The target is a helix-turn-helix protein from Bacteroidota, possibly just one domain of it.

Target sequence: MKEISSEEKRLLINLANRIKSLRIEKGYSNYEHFANDSGISRTQYGRYEQGDNLKFLTLCKVLDGLGITLKEFFSEGFDH

Starting nanobody sequence: QVKLQQSGGGLVQPGGSLRLSCAASESISNIYRAGWYRQAPGNQRELVATISSLGFINYADSVKGRFTISRDNAKNTVYLQMNNLEPGDTAVYYCNLERKLARFEFRDYWGQGTQVTVSS

Backbone model:
Amino acid sequence: MKEISSEEKRLLINLANRIKSLRIEKGYSNYEHFANDSGISRTQYGRYEQGDNLKFLTLCKVLDGLGITLKEFFSEGFDH
Amino acid sequence: QVKLQQSGGGLVQPGGSLRLSCAASESISNIYRAGWYRQAPGNQRELVATISSLGFINYADSVKGRFTISRDNAKNTVYLQMNNLEPGDTAVYYCNLERKLARFEFRDYWGQGTQVTVSS
């Protein structure tokens, strides 16, 4: 529900921003096209870019669609 | 330069099984995606199965439940187990390795092809 702390919400926003920035860097201006190409529901993917919490394995599926390793994904945008 | 050596094809009766192997000449630890494709005479090359470095697997609908892709990083080898083979599976099978060069840069390497023939 709405029991996520402000610190936890910041982490989820960082996650969403990292996913979005990598999608754009890969050349997908339209997130629905990326979701389709990655085999992810467009509605669900949209929520991940809005800061919804997601399971780790779901994140891995997003990274697979991006062509990004876990190391690359977490290399920036989190430790500030 | 990565060289791919394929093996395991041949002639088999319907309902039979074959296991294809694709051995790389060097470590596949930096391979982001591996896959198997096939091409029957008069057709375009089509995807059969892929496996990513994160372990995600994709199969063509026509082979789901019958084929299994796997990789063994210690042996630098990718496998395709093909069960319950049908005449429609007759094709030359190619393995592909997608080596990651940079964040969004990949290089494809292709095996020489292995004939699989399912007699009717």
């Amino acid at each position: 529900m709405k029991e996520i702390s402000s610190e936890e919400k910041r982490l989820l926003i960082n996650l969403a921003n990292r996913i979005k920035s990598l999608r754009i860097e890969k050349g997908y201006s339209n997130y629905e096209h990326f979701a389709n190409d990655s085999g992810i529901s467009r509605t669900q993917y949209g929520r991940y870019e809005q800061g919804d919490n997601l399971k780790f394995l779901t994140l891995c599926k997003v990274l697979d669609g991006l062509g990004i390793t876990l190391k690359e994904f977490f290399s920036e945008g989190f430790d500030h | 330069q990565v060289k791919l050596q394929q093996s395991g094809g041949g002639l088999v009766q319907p309902g039979g099984s074959l296991r294809l192997s694709c051995a790389a000449s060097e470590s596949i630890s930096n391979i982001y995606r591996a896959g198997w494709y096939r091409q029957a005479p008069g057709n375009q090359r089509e995807l059969v199965a892929t496996i990513s470095s994160l372990g995600f697997i994709n199969y063509a609908d026509s082979v789901k439940g019958r084929f299994t892709i796997s990789r063994d990083n210690a042996k630098n080898t990718v496998y395709l187990q093909m069960n319950n083979l049908e005449p429609g599976d007759t094709a030359v099978y190619y393995c592909n390795l997608e080596r990651k060069l940079a964040r969004f840069e990949f290089r494809d390497y292709w095996g020489q092809g292995t004939q699989v023939t399912v007699s009717s």

All structures and binding effects described here are computed predictions, not measurements.

Can I order the nanobody with Y32R+R33Y+R103I without worrying about losing binding?

No, predicted binding drops sharply. In the starting binder, Y32 of CDR1 hydrogen-bonds to the backbone of target L63 and I68, while binder R33 and R103 form salt bridges with target D64 and E25, respectively. The variant has no reliable pose, and no single swap can be blamed. The starting design remains the parent sequence, the best so far on which each step builds.

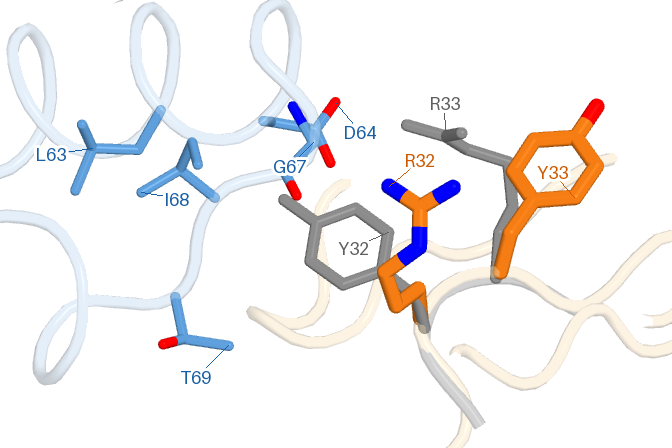
Y32R and R33Y near target L63, D64 and I68, with old side chains gray, new ones orange and target residues blue. Dashes in these pictures mark polar contacts in a single prediction; some don't hold up in repeat predictions, and the text doesn't count them.

I am working through a panel of designs: does Y32F+R103H+F106L make the binder stick better?

No, modelled binding is worse, with no dependable pose. Phenylalanine lacks the hydroxyl of binder Y32, mostly neutral histidine is a poor salt-bridge partner for target E25, and leucine replaces the ring against target G67. Any of these could contribute. The parent sequence stays.

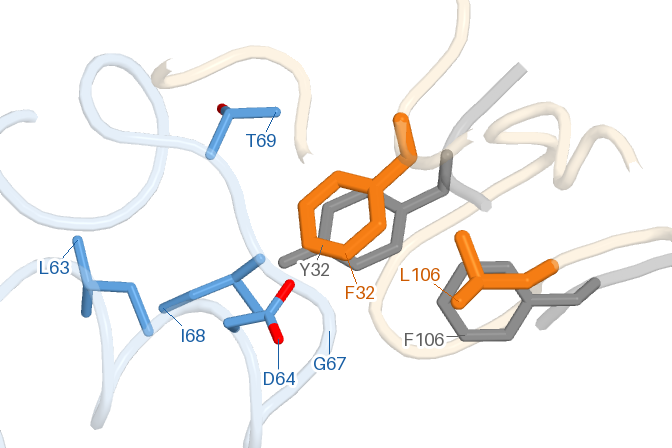
Y32F and F106L with target L63, G67 and I68.

Does F104Y raise binding?

It doesn't; it is predicted to lower it. Binder F104, in CDR3, rests against target L22, E25, K26 and I68. The variant cannot be placed with confidence, but the added hydroxyl may be costly to bury among the hydrocarbon parts of those side chains. The swap is dropped.

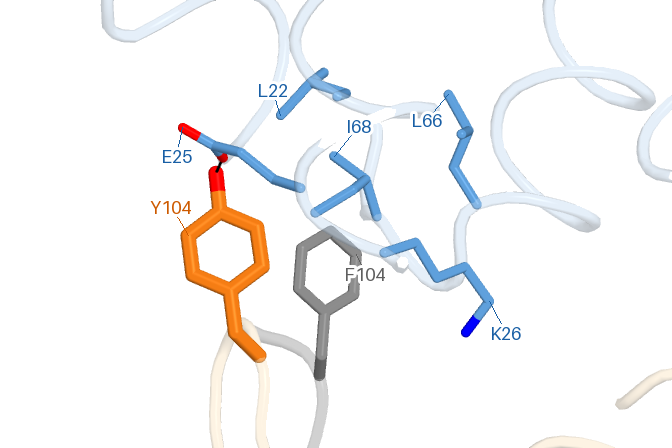
F104Y among target L22, E25, K26 and I68.

What is the expected outcome of R33T+R103F+F106L relative to the parent sequence?

Binding is expected to be severely impaired. The binder gives up the arginines that pair with target D64 and E25, along with the ring on target G67, and no trustworthy pose emerges. Lost charge pairing is a plausible cause, though this step does not isolate it. None of the swaps is kept.

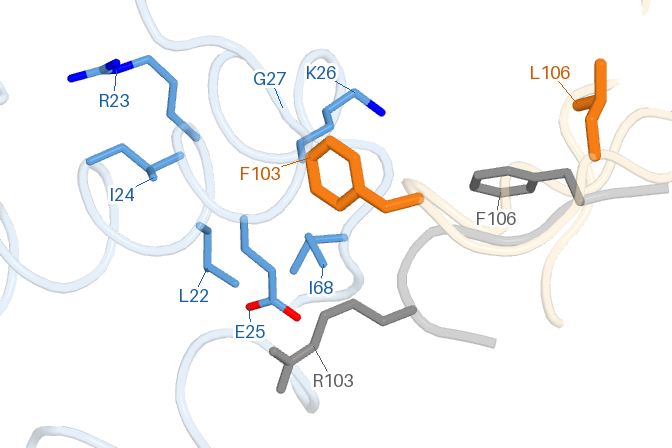
R103F and F106L near target L22, E25 and K26.

Is R103L safe to order without losing binding?

No, computed binding falls steeply. Binder R103, in CDR3, lies against target L22 and pairs with target E25, though it also sits near the positive target R18. Leucine would remove that repulsion, yet the variant finds no settled pose, suggesting that arginine's reach and salt bridge are worth more. Arginine stays.

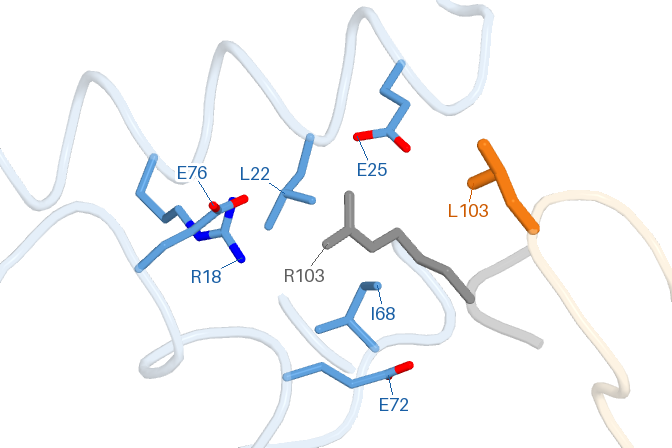
R103L beside target R18, L22 and E25.

I would appreciate your view: does R33K+K100R+R103I improve the binder's hold?

No, it makes predicted binding worse. Binder K100 hydrogen-bonds to the backbone of target G67 and forms a salt bridge with target E72. The swaps at 33 and 100 conserve charge, so losing the bridge from 103 to target E25 is a reasonable suspect. Without a reliable pose, contacts cannot explain why the drop is smaller than for R103L alone. The parent sequence is unchanged.

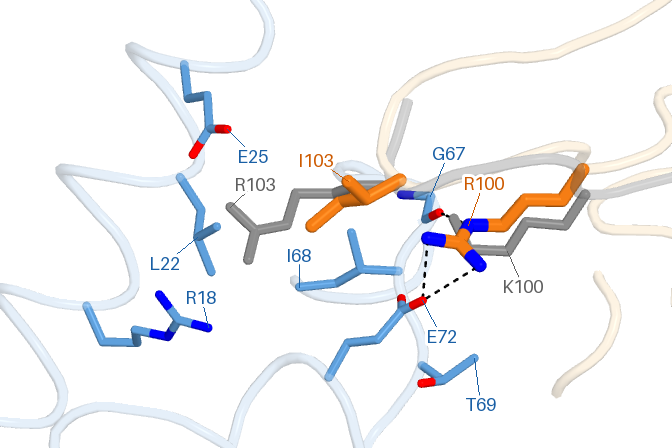
R103I and K100R with target E25, G67 and E72.

Would Y32E+S52Y+F104H raise binding?

It wouldn't; modelled binding is far lower, and the pose is unresolved. Binder S52, in CDR2, hydrogen-bonds to target D64, and tyrosine may be too bulky there. Glutamate at 32 brings negative charge toward backbone carbonyls, while histidine makes the ring at 104 more polar. These effects cannot be separated, and all the swaps are discarded.

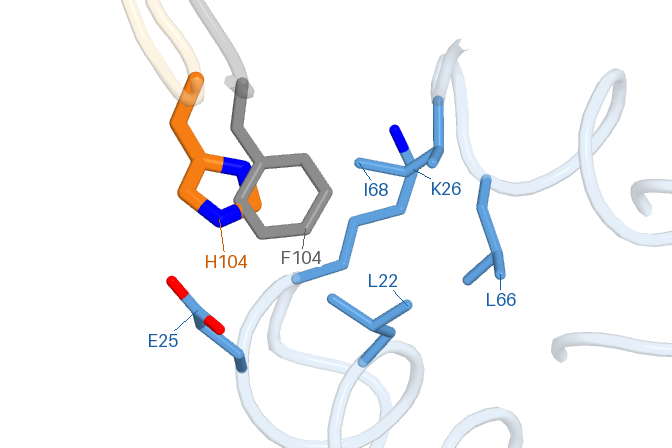
F104H among target L22, K26 and I68.

How should Y32L+S52N+F104Y compare with the parent sequence?

Binding is predicted to be much weaker, with no clear placement on the target. F104Y is already unfavorable alone. The larger drop suggests an added cost from losing the tyrosine that bonds to the target backbone, enlarging the serine beside target D64, or both. The parent sequence stands.

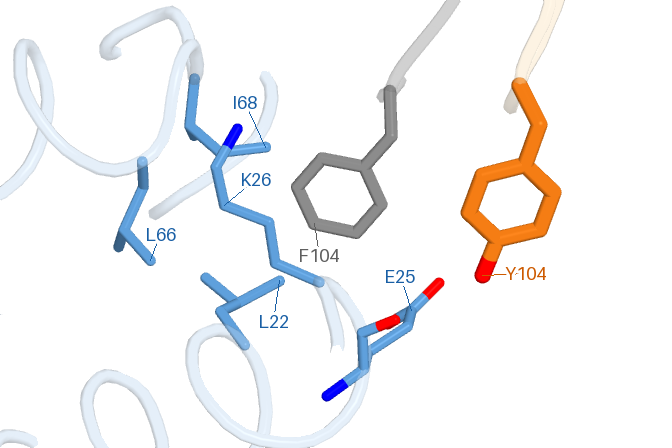
F104Y beside target L22, E25 and I68.

Can I order L54P and count on keeping binding?

No, expected binding drops a long way. Binder L54, in CDR2, nestles against target C60, L63, D64 and L70, a largely hydrophobic patch. Proline has less reach and constrains the loop backbone, either of which might explain why no firm pose appears. The swap is set aside.

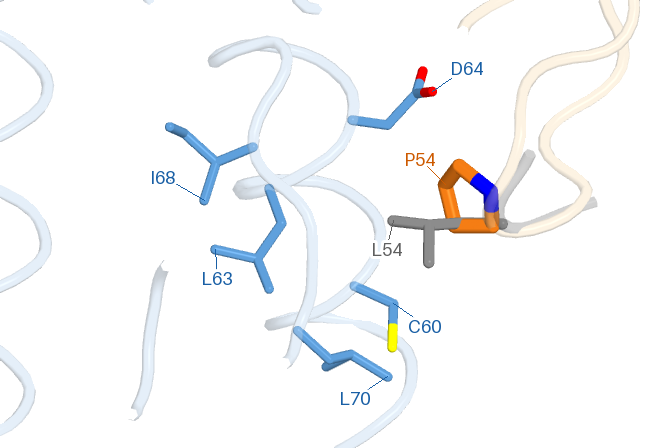
L54P facing target C60, L63, D64 and L70.

For my panel, does L54F make the binder stick better?

Yes, it improves predicted binding. Phenylalanine meets the same target residues as leucine: C60, L63, D64 and L70. With the partners unchanged, the gain may come from the broad ring covering this nonpolar surface more fully. L54F joins the parent sequence.

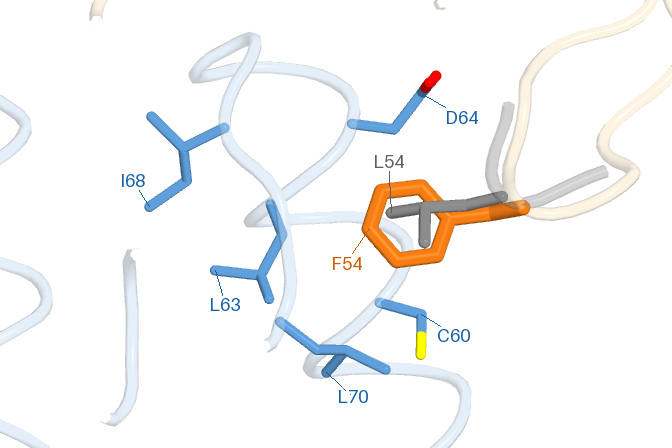
L54F facing target C60, L63, D64 and L70.

Can you say whether F106W raises binding?

It doesn't; computed binding goes down. Binder F106, in CDR3, lies on target G67, where the absence of a side chain lets a ring approach the backbone. Tryptophan loses that contact and only grazes target K26, so the larger ring may fit less well. Phenylalanine stays.

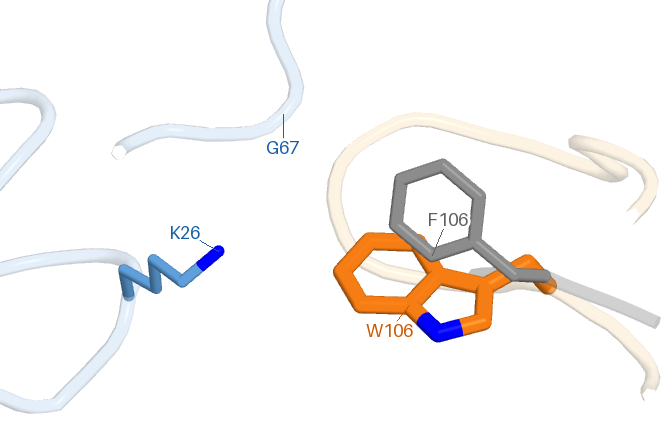
F106W with target K26 and G67.

What binding outcome is expected for Y32H+F56K+F104W against the parent sequence?

A large loss is predicted, and the variant has no convincing pose. Binder F56, in CDR2, covers target C60, K61 and D64, so lysine would put a positive charge near target K61. Histidine at 32 may fall short of the target backbone, and tryptophan at 104 may crowd its site. Their shares are unknown, and none is carried forward.

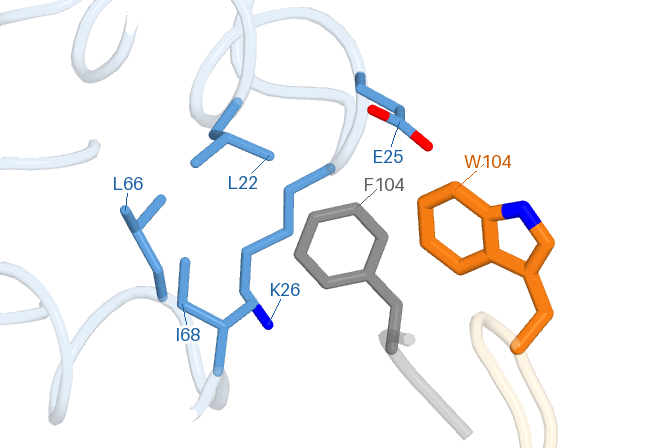
F104W among target L22, E25, K26 and I68.

Could I order F54G without putting binding at risk?

No, modelled binding falls heavily, leaving the pose uncertain. Glycine removes the whole side chain that meets target C60, L63, D64 and L70, and it loosens the loop. Together with proline, it suggests that this patch needs a substantial hydrophobic group. The parent sequence keeps F54.

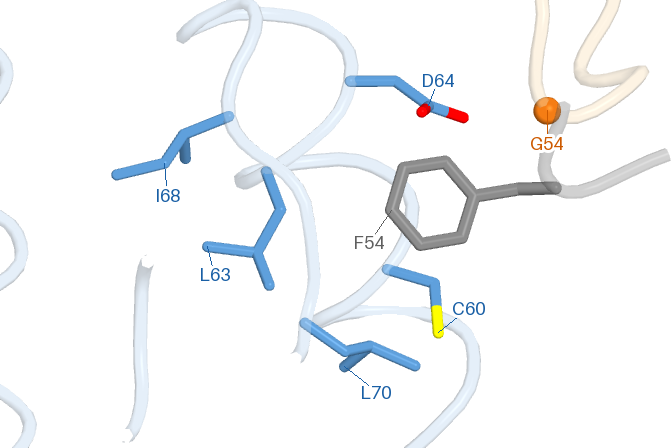
F54G facing target C60, L63, D64 and L70.

In your view, does R33E+F54M+R103K help the binder stick?

No, predicted binding is far worse, with no credible pose. Glutamate at binder position 33 would turn the salt bridge with target D64 into a repulsion. That is a likely contributor, but the ring at 54 is also lost, and lysine shortens the reach toward target E25. The swaps are left behind.

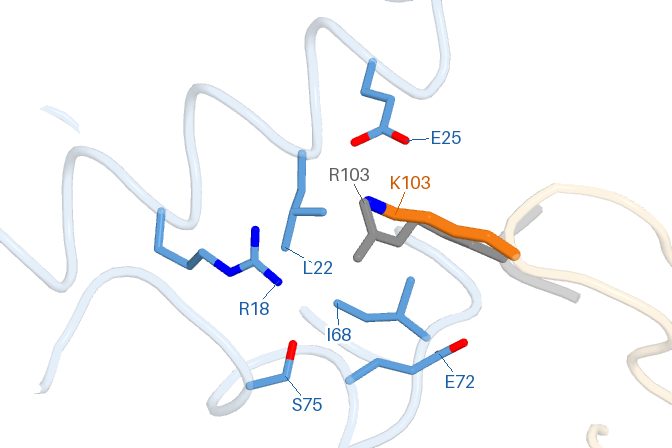
R103K near target R18, L22, E25 and E72.

Does F56T increase binding?

It doesn't; it greatly lowers computed binding. Small, polar threonine probably cannot replace the ring lying across target C60, K61 and D64, where even charged residues offer carbon atoms for packing. The variant cannot be reliably positioned, and binder F56 is retained.

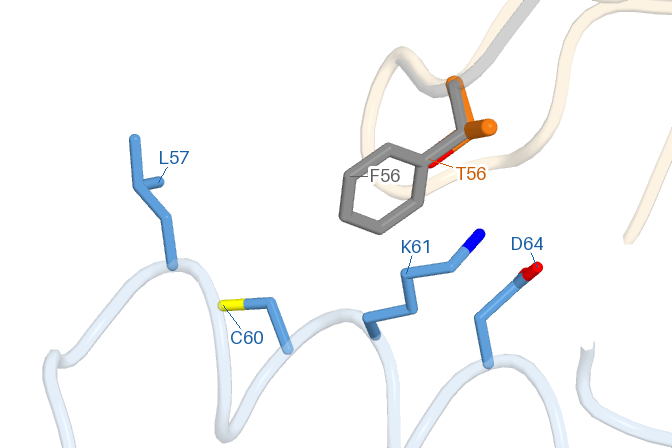
F56T beside target C60, K61 and D64.

How is S53Y+F54I+K100R expected to fare against the parent sequence?

Binding is predicted to improve. Binder S53, in CDR2, has no steady contact, whereas Y53 leans on target T69 and hydrogen-bonds to the backbone of target L70. Binder I54 keeps only target L70 from the former patch. Binder R100 still touches target T69 but lacks the lysine's bonds to target G67 and E72.

Other contacts shift too. Target D64 loses its hydrogen bond with binder S52, gains one with binder N58, and takes another on its backbone from binder R33. Binder R103 adds a salt bridge with target E72, while binder F104 leaves target I68. The new contacts appear to outweigh the losses, but no swap can be credited alone. All three enter the parent sequence.

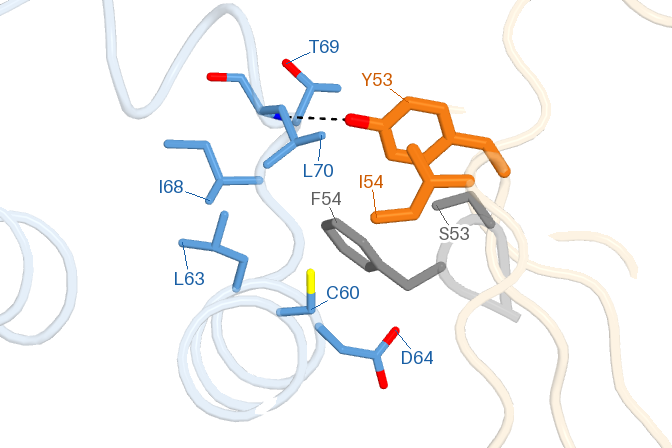
F54I and S53Y with target L63, T69 and L70.

Can I order F106W on this parent sequence without worrying about binding?

No, predicted binding drops sharply. This time tryptophan rests on target G67 just as phenylalanine does, so the contacts do not explain the loss. The swap is unfavorable in both backgrounds and is not kept.

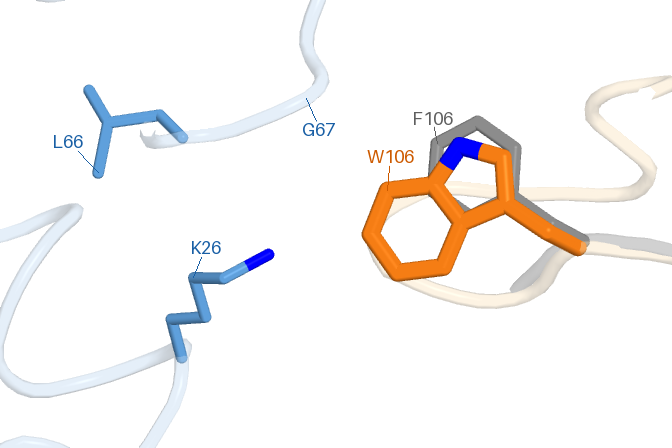
F106W with target K26, L66 and G67.

The best design overall is the starting nanobody with S53Y+L54I+K100R. It is predicted to bind far better than the start, with moderate confidence in its modelled interface.

Final sequence: QVKLQQSGGGLVQPGGSLRLSCAASESISNIYRAGWYRQAPGNQRELVATISYIGFINYADSVKGRFTISRDNAKNTVYLQMNNLEPGDTAVYYCNLERRLARFEFRDYWGQGTQVTVSS

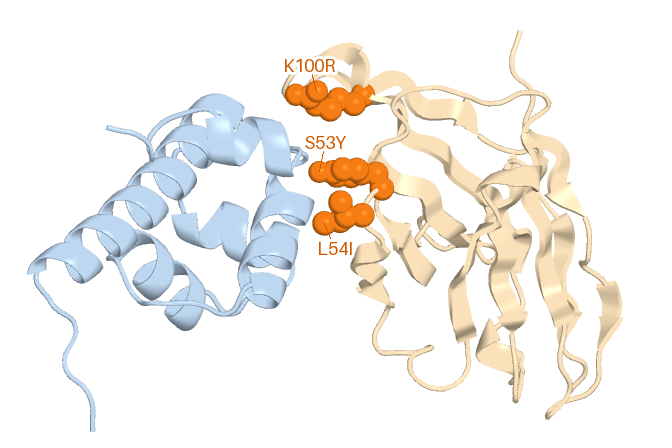
The whole final complex, with the target pale blue, the binder pale orange and side chains that differ from the start as orange spheres.

The predictions favor a binder that meets this target's acidic residues with arginines: binder R33 for target D64, supported by a hydrogen bond from binder N58, and binder R103 for target E25 and E72. They favor tyrosines where the target offers backbone hydrogen bonds, with binder Y32 at target L63 and I68, and binder Y53 at target L70. The evidence for binder positions 32, 33 and 53 comes only from combined swaps, as does that for position 100, where both lysine and arginine appear in improved designs.

For packing, the predictions favor phenylalanine at binder position 56 against target C60, K61 and D64, at 104 against target L22, E25 and K26, and at 106 against target G67. Binder position 54 calls for a sizeable hydrophobic side chain: phenylalanine beats leucine as a single swap, and isoleucine serves alongside Y53 and R100. The clearest things to avoid are proline or glycine at 54, threonine at 56, leucine in place of the charge at 103, an added hydroxyl at 104 and tryptophan at 106.